# A helical minibinder against a DUF2383 protein

The target was a DUF2383 domain-containing protein from Bacillota, possibly a single domain of it: MEEKYELLEHVHKDATMAVYTLKKLMTELKDKDNHIKGTLEEILHKYEKYATESKEILEKNGIHAAEENGMAKMMSAMGIKKEVNDDNSDASMASMLIQGISMGSLEMEKKRKDYHGKMSKENEKLAKNFCTFQQHAISELKKYL

The starting design was an 83-residue minibinder: RISAYFALMMAGYRLEDAVKDGDSDDAVDAAKELAQLMVDAGVSRDDTLNILETYLEKSKADLDDDANEAIDDVIDALKEFLA

Predicted starting complex, target first:
């Protein structure tokens, strides 16, 4: 809609959804001895950082920082609970998160190409750093497969 | 294997997008897929209908007339599908 901020709106939606998802997963794993928990916390903190940074930029420029779709949130929580009940191993948790992060990363890469040159260098850099973080997160999660 | 988390989340996104676009055919298809995934995850058919209908009815306040018509089509289809 507003091409100047479209990419940051997407960063905010993706990051806030990821924060919601990881918090729900950590709740489900609270009493379990998964080795992946430290990595999940690091990834969560990075997503929180991007959610905060993108929100601040959007609101300072009069753009409402759009919230993620409530249906997807409900389904995410339901799916995490089901997945943990079926197989709560580190490998299962990593596989599940890699699927979600990879989808988000692919969408981010497509949008970065679509909006290249249509926004400030600061906004492009934030979006690029977010994509780099997503690839790093995937690489770290793969270690638990 | 596609995780239950990914499948449910993707079906939820598809439904929301189809409703916002006013695409009743795609919205009905997405809703049936989502409902089946919820049932497969252990949600009763009655609870599945109640959850989806309650959310969709509440969302009408924020959507246009075309989206609201798509929601009505989805709810009608879900009542038949989950009966």
């Amino acid at each position: 809609m507003e091409e100047k901020y479209e990419l940051l709106e997407h960063v905010h939606k993706d990051a806030t959804m990821a924060v919601y998802t990881l918090k729900k997963l950590m709740t489900e794993l609270k009493d379990k001895d998964n080795h992946i928990k430290g990595t999940l916390e690091e990834i969560l903190h990075k997503y929180e950082k991007y959610a905060t940074e993108s929100k601040e930029i959007l609101e300072k420029n009069g753009i409402h920082a759009a919230e993620e779709n409530g249906m997807a949130k409900m389904m995410s929580a339901m799916g995490i609970k089901k997945e943990v009940n079926d197989d709560n191993s580190d490998a299962s948790m990593a596989s599940m998160l890699i699927q979600g992060i990879s989808m988000g990363s692919l969408e981010m890469e497509k949008k970065r190409k679509d909006y290249h040159g249509k926004m400030s260098k600061e906004n492009e850099k934030l979006a690029k750093n977010f994509c780099t973080f997503q690839q790093h997160a995937i690489s770290e999660l793969k270690k638990y497969l | 294997r596609i995780s239950a988390y990914f499948a449910l989340m993707m079906a939820g996104y598809r439904l929301e997008d189809a409703v916002k676009d006013g695409d009743s055919d795609d919205a009905v298809d997405a809703a049936k897929e989502l409902a089946q995934l919820m049932v497969d995850a252990g949600v009763s058919r009655d609870d599945t209908l109640n959850i989806l209908e309650t959310y969709l009815e509440k969302s009408k306040a924020d959507l246009d007339d075309d989206a609201n018509e798509a929601i009505d089509d989805v709810i009608d289809a879900l009542k038949e599908f989950l009966a």

The target site was mostly helical and rich in methionine. It ran from the loop residues Glu68 and Asn69 through Met71, Met74, Met75 and Met78 to Lys82 and Glu83, and took in Met17, Thr21 and the stretch from Met96 to Met103. The binder laid its first helix along this surface, with further contacts from helices 2 and 3. All structures and binding effects described here came from computation, not measurement. Swaps always refer to binder residues.

## 1. Ile2Phe/Glu16Arg

The Ile2Phe/Glu16Arg mutant was predicted to associate with the target less readily than the running best, then the starting design. On helix 1, Arg16 traded the glutamate's contact with target Asn69 for a salt bridge to Glu68, while binder Tyr13 lost Glu68 and Ala72. Loop position 2 only grazed target Gln99 with either side chain. The new charge pair may have come at a neighbour's expense.

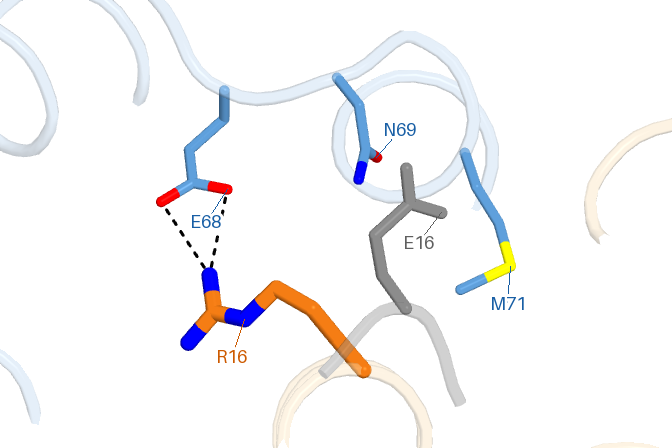
Glu16Arg near Glu68, Asn69 and Met71, with the old side chain in gray, the new one in orange and target residues in blue. These views use one predicted model apiece and draw its polar contacts as dashes; the text counts only contacts that most of the models share.

## 2. Leu34Ile/Val43Pro

For Leu34Ile/Val43Pro, the computed result was a loss of binding relative to the running best. Leu34, on helix 2, had reached target Met71 and Met75, but isoleucine met only Met75. In the following loop, proline gave up valine's contact with target Met78. Both swaps thinned the hydrophobic cover over the methionines, a plausible cause.

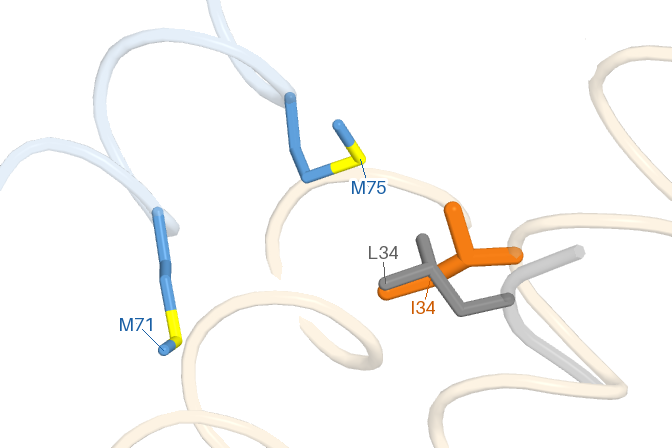
Leu34Ile beside target Met71 and Met75.

## 3. Leu15Phe/Leu34Phe

In mutant Leu15Phe/Leu34Phe, predicted binding was greatly diminished. Phe34 still lay against target Met71 and Met75, Phe15 lost leucine's faint touch on Met71, and binder Met9 and Tyr13 also shed contacts. These changes hardly explained so large a loss, though the rings may have crowded the binder's helices.

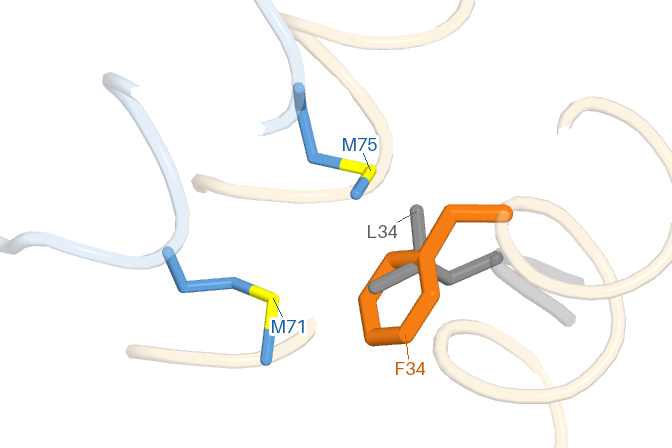
Leu34Phe beside target Met71 and Met75.

## 4. Tyr5Asn/Leu8Ala

With Tyr5Asn/Leu8Ala, the binder was expected to grip the target far worse. No reliable bound arrangement emerged. Tyr5 had spanned target Thr21, Ser76, Gly79, Ile80 and Met96, and Leu8 had rested on Met75 and Met78. Shrinking both probably removed too much nonpolar surface from helix 1.

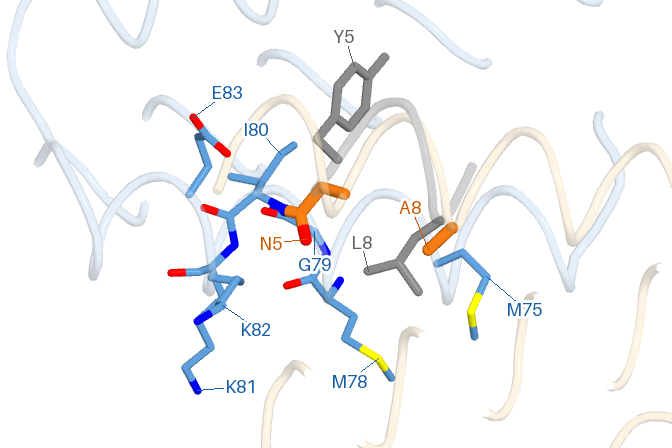
Tyr5Asn/Leu8Ala, laid onto the earlier design's pose, near target Met75, Met78, Gly79 and Ile80.

## 5. Phe6Val/Leu8Phe

Predicted affinity after Phe6Val/Leu8Phe was about unchanged, and the starting design remained the running best. Val6 kept target Gln99 and Met103 but no longer reached Gly100, whereas Phe8 added Gly79 to Met75 and Met78. Either both swaps were tolerated or their effects cancelled.

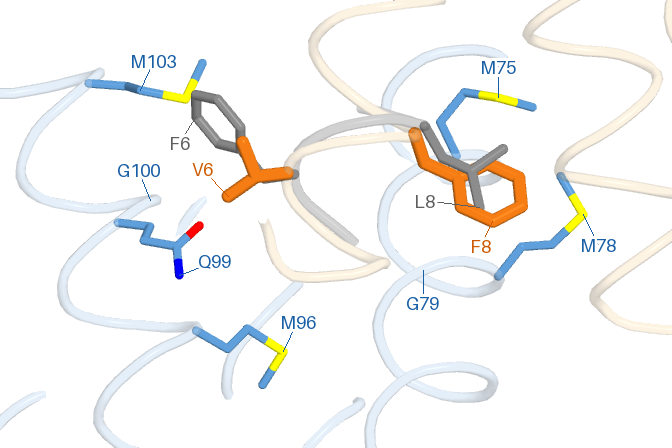
Phe6Val/Leu8Phe with target Met75, Met78, Gly79, Gln99, Gly100 and Met103.

## 6. Tyr5Ser/Asp26Glu

The Tyr5Ser/Asp26Glu mutant associated more readily than the running best in the prediction, and replaced it. Ser5 gave up target Thr21 but stayed against Gly79, Ile80 and Met96, and hydrogen-bonded to the backbone of Ser76. That bond may have compensated for the missing ring. Position 26, on helix 2, had no lasting target contact before or after, though an indirect contribution remained possible.

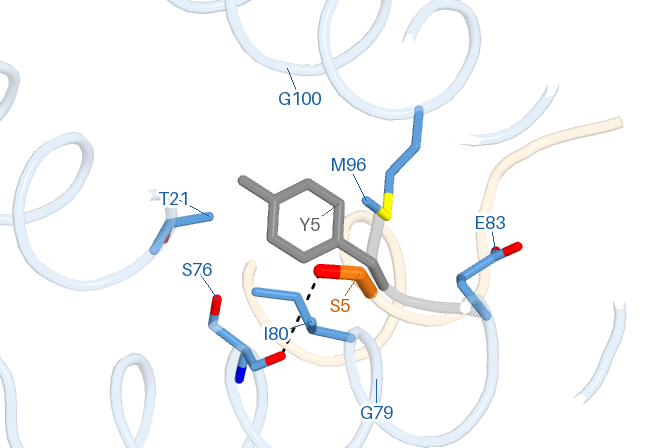
Tyr5Ser among target Thr21, Ser76, Gly79, Ile80 and Met96.

## 7. Ile2Leu/Tyr55Leu

Modelled binding of Ile2Leu/Tyr55Leu fell short of the running best. Position 2 again only brushed target Gln99. On helix 3, Leu55 kept target Met71 and Met74 but lost Gly70 and tyrosine's hydrogen bond to the Met71 backbone, which a purely hydrocarbon side chain cannot make. New contacts from binder Phe6, Glu16 and Leu56 apparently did not make up the difference.

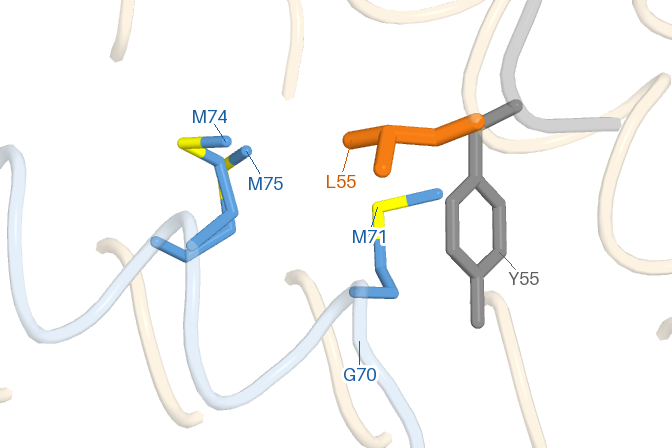
Tyr55Leu near target Gly70, Met71, Met74 and Met75.

## 8. Arg1Glu/Tyr55Thr

Mutant Arg1Glu/Tyr55Thr showed diminished binding in the model. Glu1 lost the backbone hydrogen bond to target Gln99, and Thr55 retained only its packing against Met71. Threonine has a hydroxyl but lacks tyrosine's reach. Together with the leucine result, this suggested that length mattered at position 55, although neither swap was tested alone.

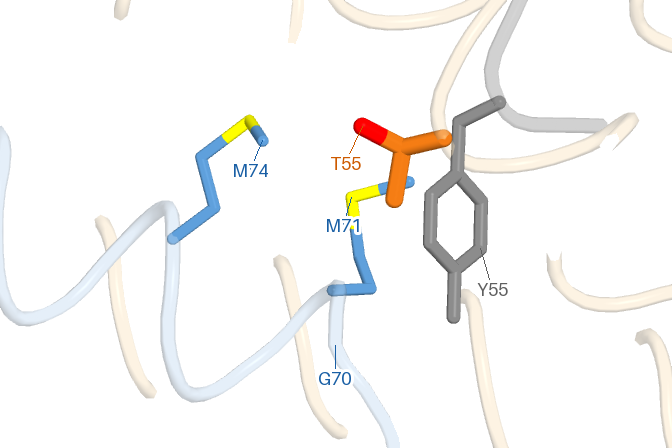
Tyr55Thr near target Gly70, Met71 and Met74.

## 9. Leu34Phe/Ala41Leu

With Leu34Phe/Ala41Leu, the predicted grip on the target was far worse. The complex could not be modelled with confidence. Both swaps enlarged helix 2 side chains, one facing target Met71 and Met75, the other Lys82. Phe34 had now appeared in two large losses, hinting at too little room for a ring.

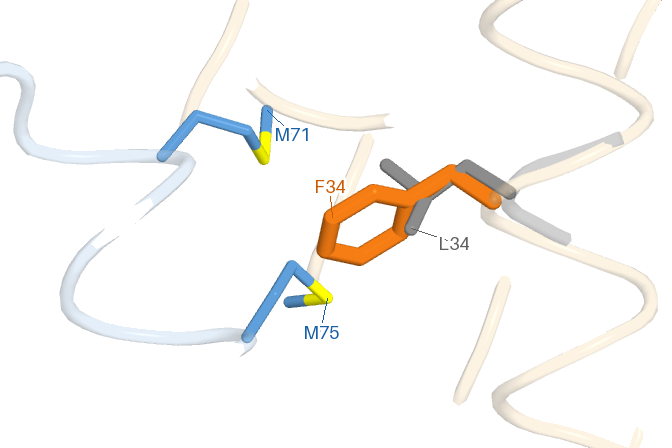
Leu34Phe, laid onto the earlier design's pose, beside target Met71 and Met75.

## 10. Phe6Asn

Computed affinity after Phe6Asn improved, making this mutant the running best. The phenylalanine had lain against target Gly100 and Met103. Asparagine kept Met103 and hydrogen-bonded to both Gln99 and the backbone of Met96, while binder Ser3 gained a hydrogen bond to Gln99. The gain belonged to this lone swap, probably because an amide, able to donate and accept hydrogen bonds, suited the polar groups here.

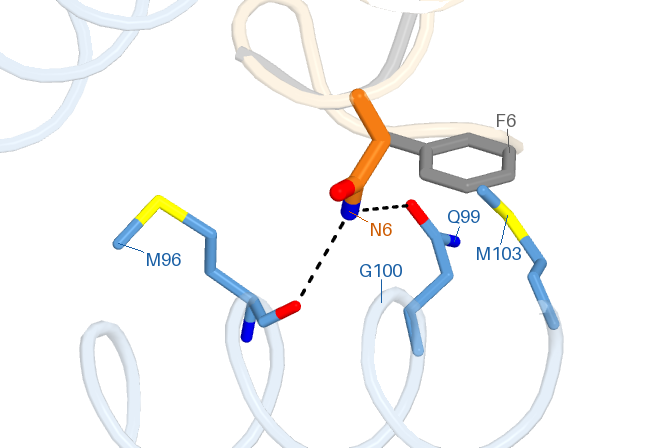
Phe6Asn among target Met96, Gln99, Gly100 and Met103.

## 11. Leu8Tyr/Glu16Trp

The Leu8Tyr/Glu16Trp mutant was predicted to associate far less readily than the running best. Tyr8 spread from target Met75 onto Met78 and Gly79. Trp16 kept Asn69 but lost Met71, including the glutamate's hydrogen bond to its backbone. Since phenylalanine had seemed tolerable at position 8, the added hydroxyl or the bulky tryptophan was a likelier cause than the ring at 8 itself.

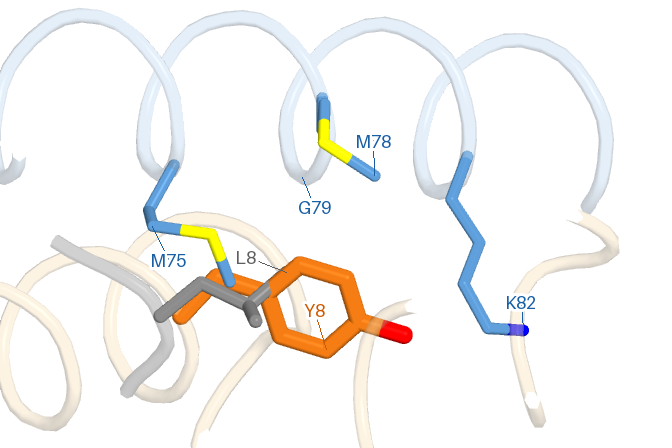
Leu8Tyr near target Met75, Met78, Gly79 and Lys82.

## 12. Leu8Ala/Leu15Ile

For Leu8Ala/Leu15Ile, the calculation gave a large loss of binding. No trustworthy placement on the target was found. Leu15 had only skimmed target Met71, whereas Leu8 had sat against Met75. Both mutants carrying Ala8 had ended this way, suggesting that a methyl group left too much space unfilled.

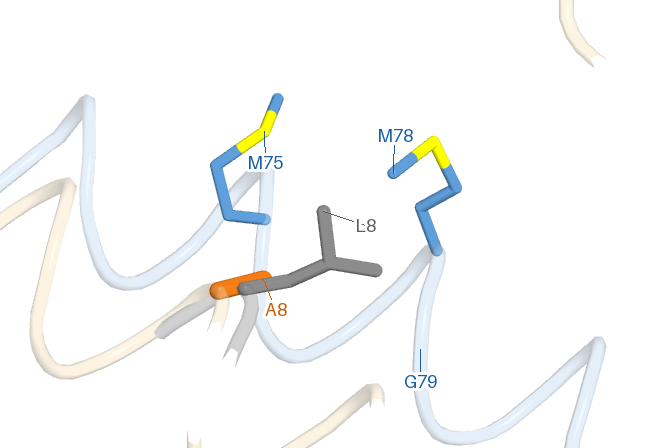
Leu8Ala near target Met75, Met78 and Gly79.

## 13. Leu8Ile/Asp17Leu

Mutant Leu8Ile/Asp17Leu had sharply diminished predicted binding. Ile8 still met target Met75, and Leu17 lost only a marginal contact with Asn69. Elsewhere, binder Ile2 and Ser3 lost contacts with target Gln99, and Ser5 with Ile80, while others formed. The contacts did not clearly account for the drop, although isoleucine's branching near the backbone may have shifted helix 1.

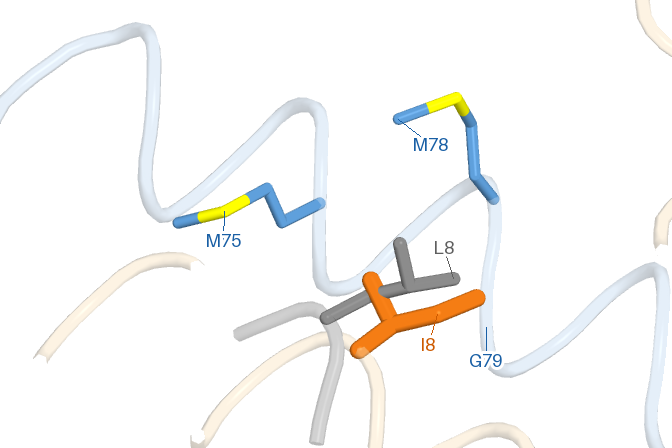
Leu8Ile near target Met75, Met78 and Gly79.

## 14. Asn6Thr/Met38Phe

With Asn6Thr/Met38Phe, the modelled binder gripped the target far worse. Thr6 still hydrogen-bonded to target Gln99 but reached neither the Met96 backbone nor Met103. On helix 2, Phe38 added target Met74 to Met75 and Met78. The shorter polar side chain, a rigid ring replacing flexible methionine, or both could have been responsible.

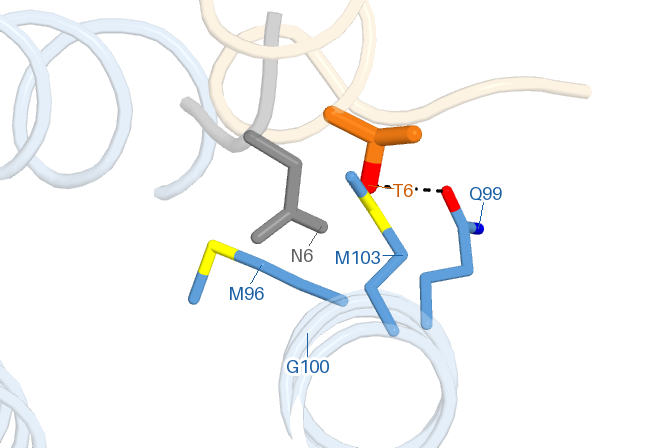
Asn6Thr among target Met96, Gln99, Gly100 and Met103.

## 15. Ser5Tyr/Gly12Phe

Predicted affinity after Ser5Tyr/Gly12Phe improved, and the mutant became the running best. The restored Tyr5 regained target Thr21 and hydrogen-bonded to Ser76, with a backbone hydrogen bond to Glu83 as well. Phe12 packed against target Met71, Ala72 and Met75, which glycine had scarcely touched, and presumably filled a gap along helix 1. Because serine had also featured in a gain, the tyrosine's own share was uncertain.

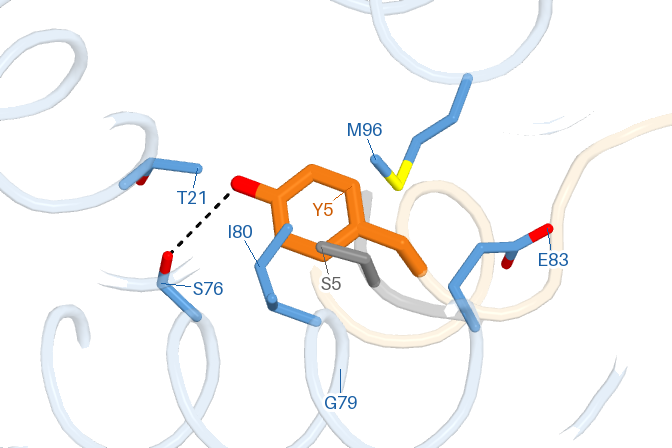
Ser5Tyr among target Thr21, Ser76, Gly79, Ile80, Glu83 and Met96.

## 16. Glu16Gly/Ala41Leu

The Glu16Gly/Ala41Leu mutant was expected to associate less readily than the running best. Glycine removed the hydrogen bond to target Asn69 and may have loosened helix 1. Leu41 met the same target residues as alanine, Met78 and Lys82, but binder Asp40 and Val43 lost their contacts there, as though the extra bulk had pushed them away.

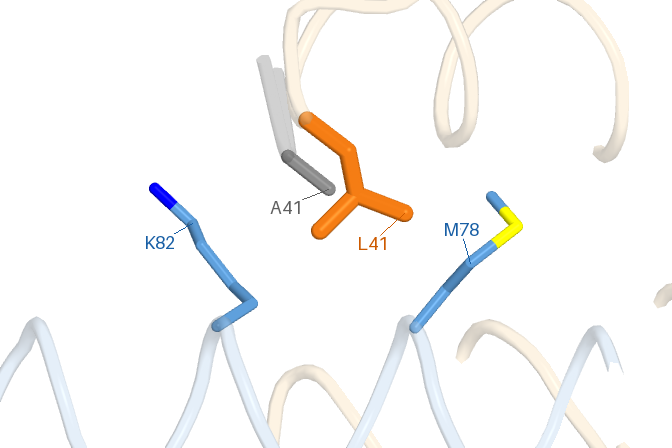
Ala41Leu beside target Met78 and Lys82.

## 17. Asn6Ala/Leu8His

Computed binding of Asn6Ala/Leu8His was far below that of the running best. Ala6 touched target Gln99 but lost asparagine's hydrogen bonds and its contact with Met103. His8 added target Gly79, yet set a polar ring against Met75 and Met78. Either mismatch could have outweighed the salt bridge that formed between binder Arg1 and target Glu83.

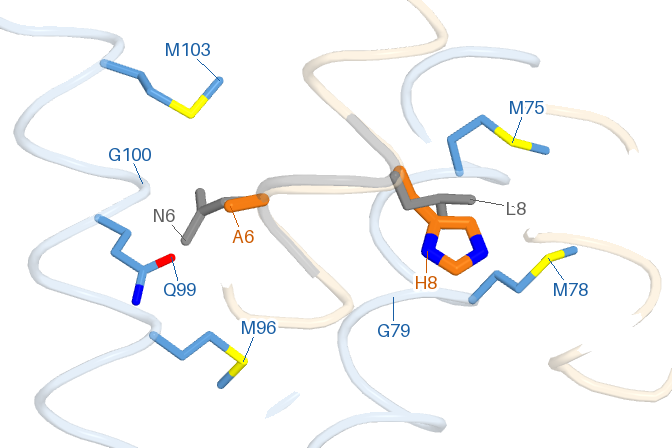
Asn6Ala/Leu8His with target Met75, Met78, Gly79, Met96, Gln99 and Met103.

## 18. Tyr13Asp/Ile51Gln

In mutant Tyr13Asp/Ile51Gln, predicted binding was diminished. Asp13 lost tyrosine's contact with target Glu68 and may have been repelled by its like charge. On helix 3, Gln51 only grazed target Met71 and Met74, where the nonpolar isoleucine had packed.

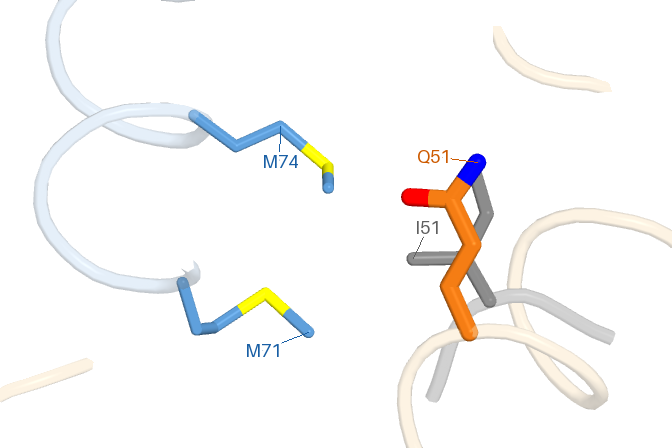
Ile51Gln beside target Met71 and Met74.

## The final design and what the target favored

The best design overall came from mutant 15: RISAYNALMMAFYRLEDAVKDGDSDEAVDAAKELAQLMVDAGVSRDDTLNILETYLEKSKADLDDDANEAIDDVIDALKEFLA

It carried Phe6Asn/Gly12Phe/Asp26Glu, with Tyr5 restored. It was predicted to bind far better than the starting design, through a confidently modelled interface.

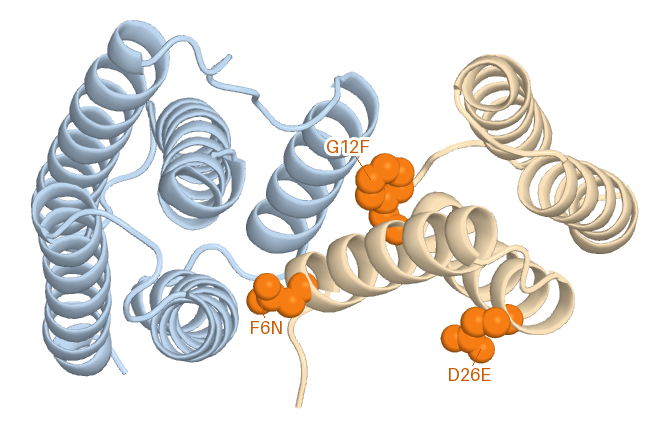
The final complex, with the target in pale blue, the binder in pale orange and side chains that differ from the start as orange spheres.

The predictions favored a nonpolar cover over target Met71, Met74, Met75 and Met78, supplied by binder Leu8, Phe12, Leu34, Met38, Val43, Ile51 and Tyr55. Around it they favored well-placed polar groups: Glu16 toward target Asn69 and, on the clearest evidence, Asn6 toward Gln99 and the Met96 backbone. Position 5 accommodated tyrosine or serine, each able to hydrogen-bond to target Ser76, and binder Tyr13 covered target Glu68.

The changes to avoid, all inferred from paired swaps, were small or polar side chains at position 8, rings at 34 and 38, extra bulk at 41, shorter residues at 55, and polar or acidic replacements at 51 and 13. Even isoleucine in place of leucine at 8 or 34 accompanied predicted losses, so side-chain shape appeared to matter as well as hydrophobicity.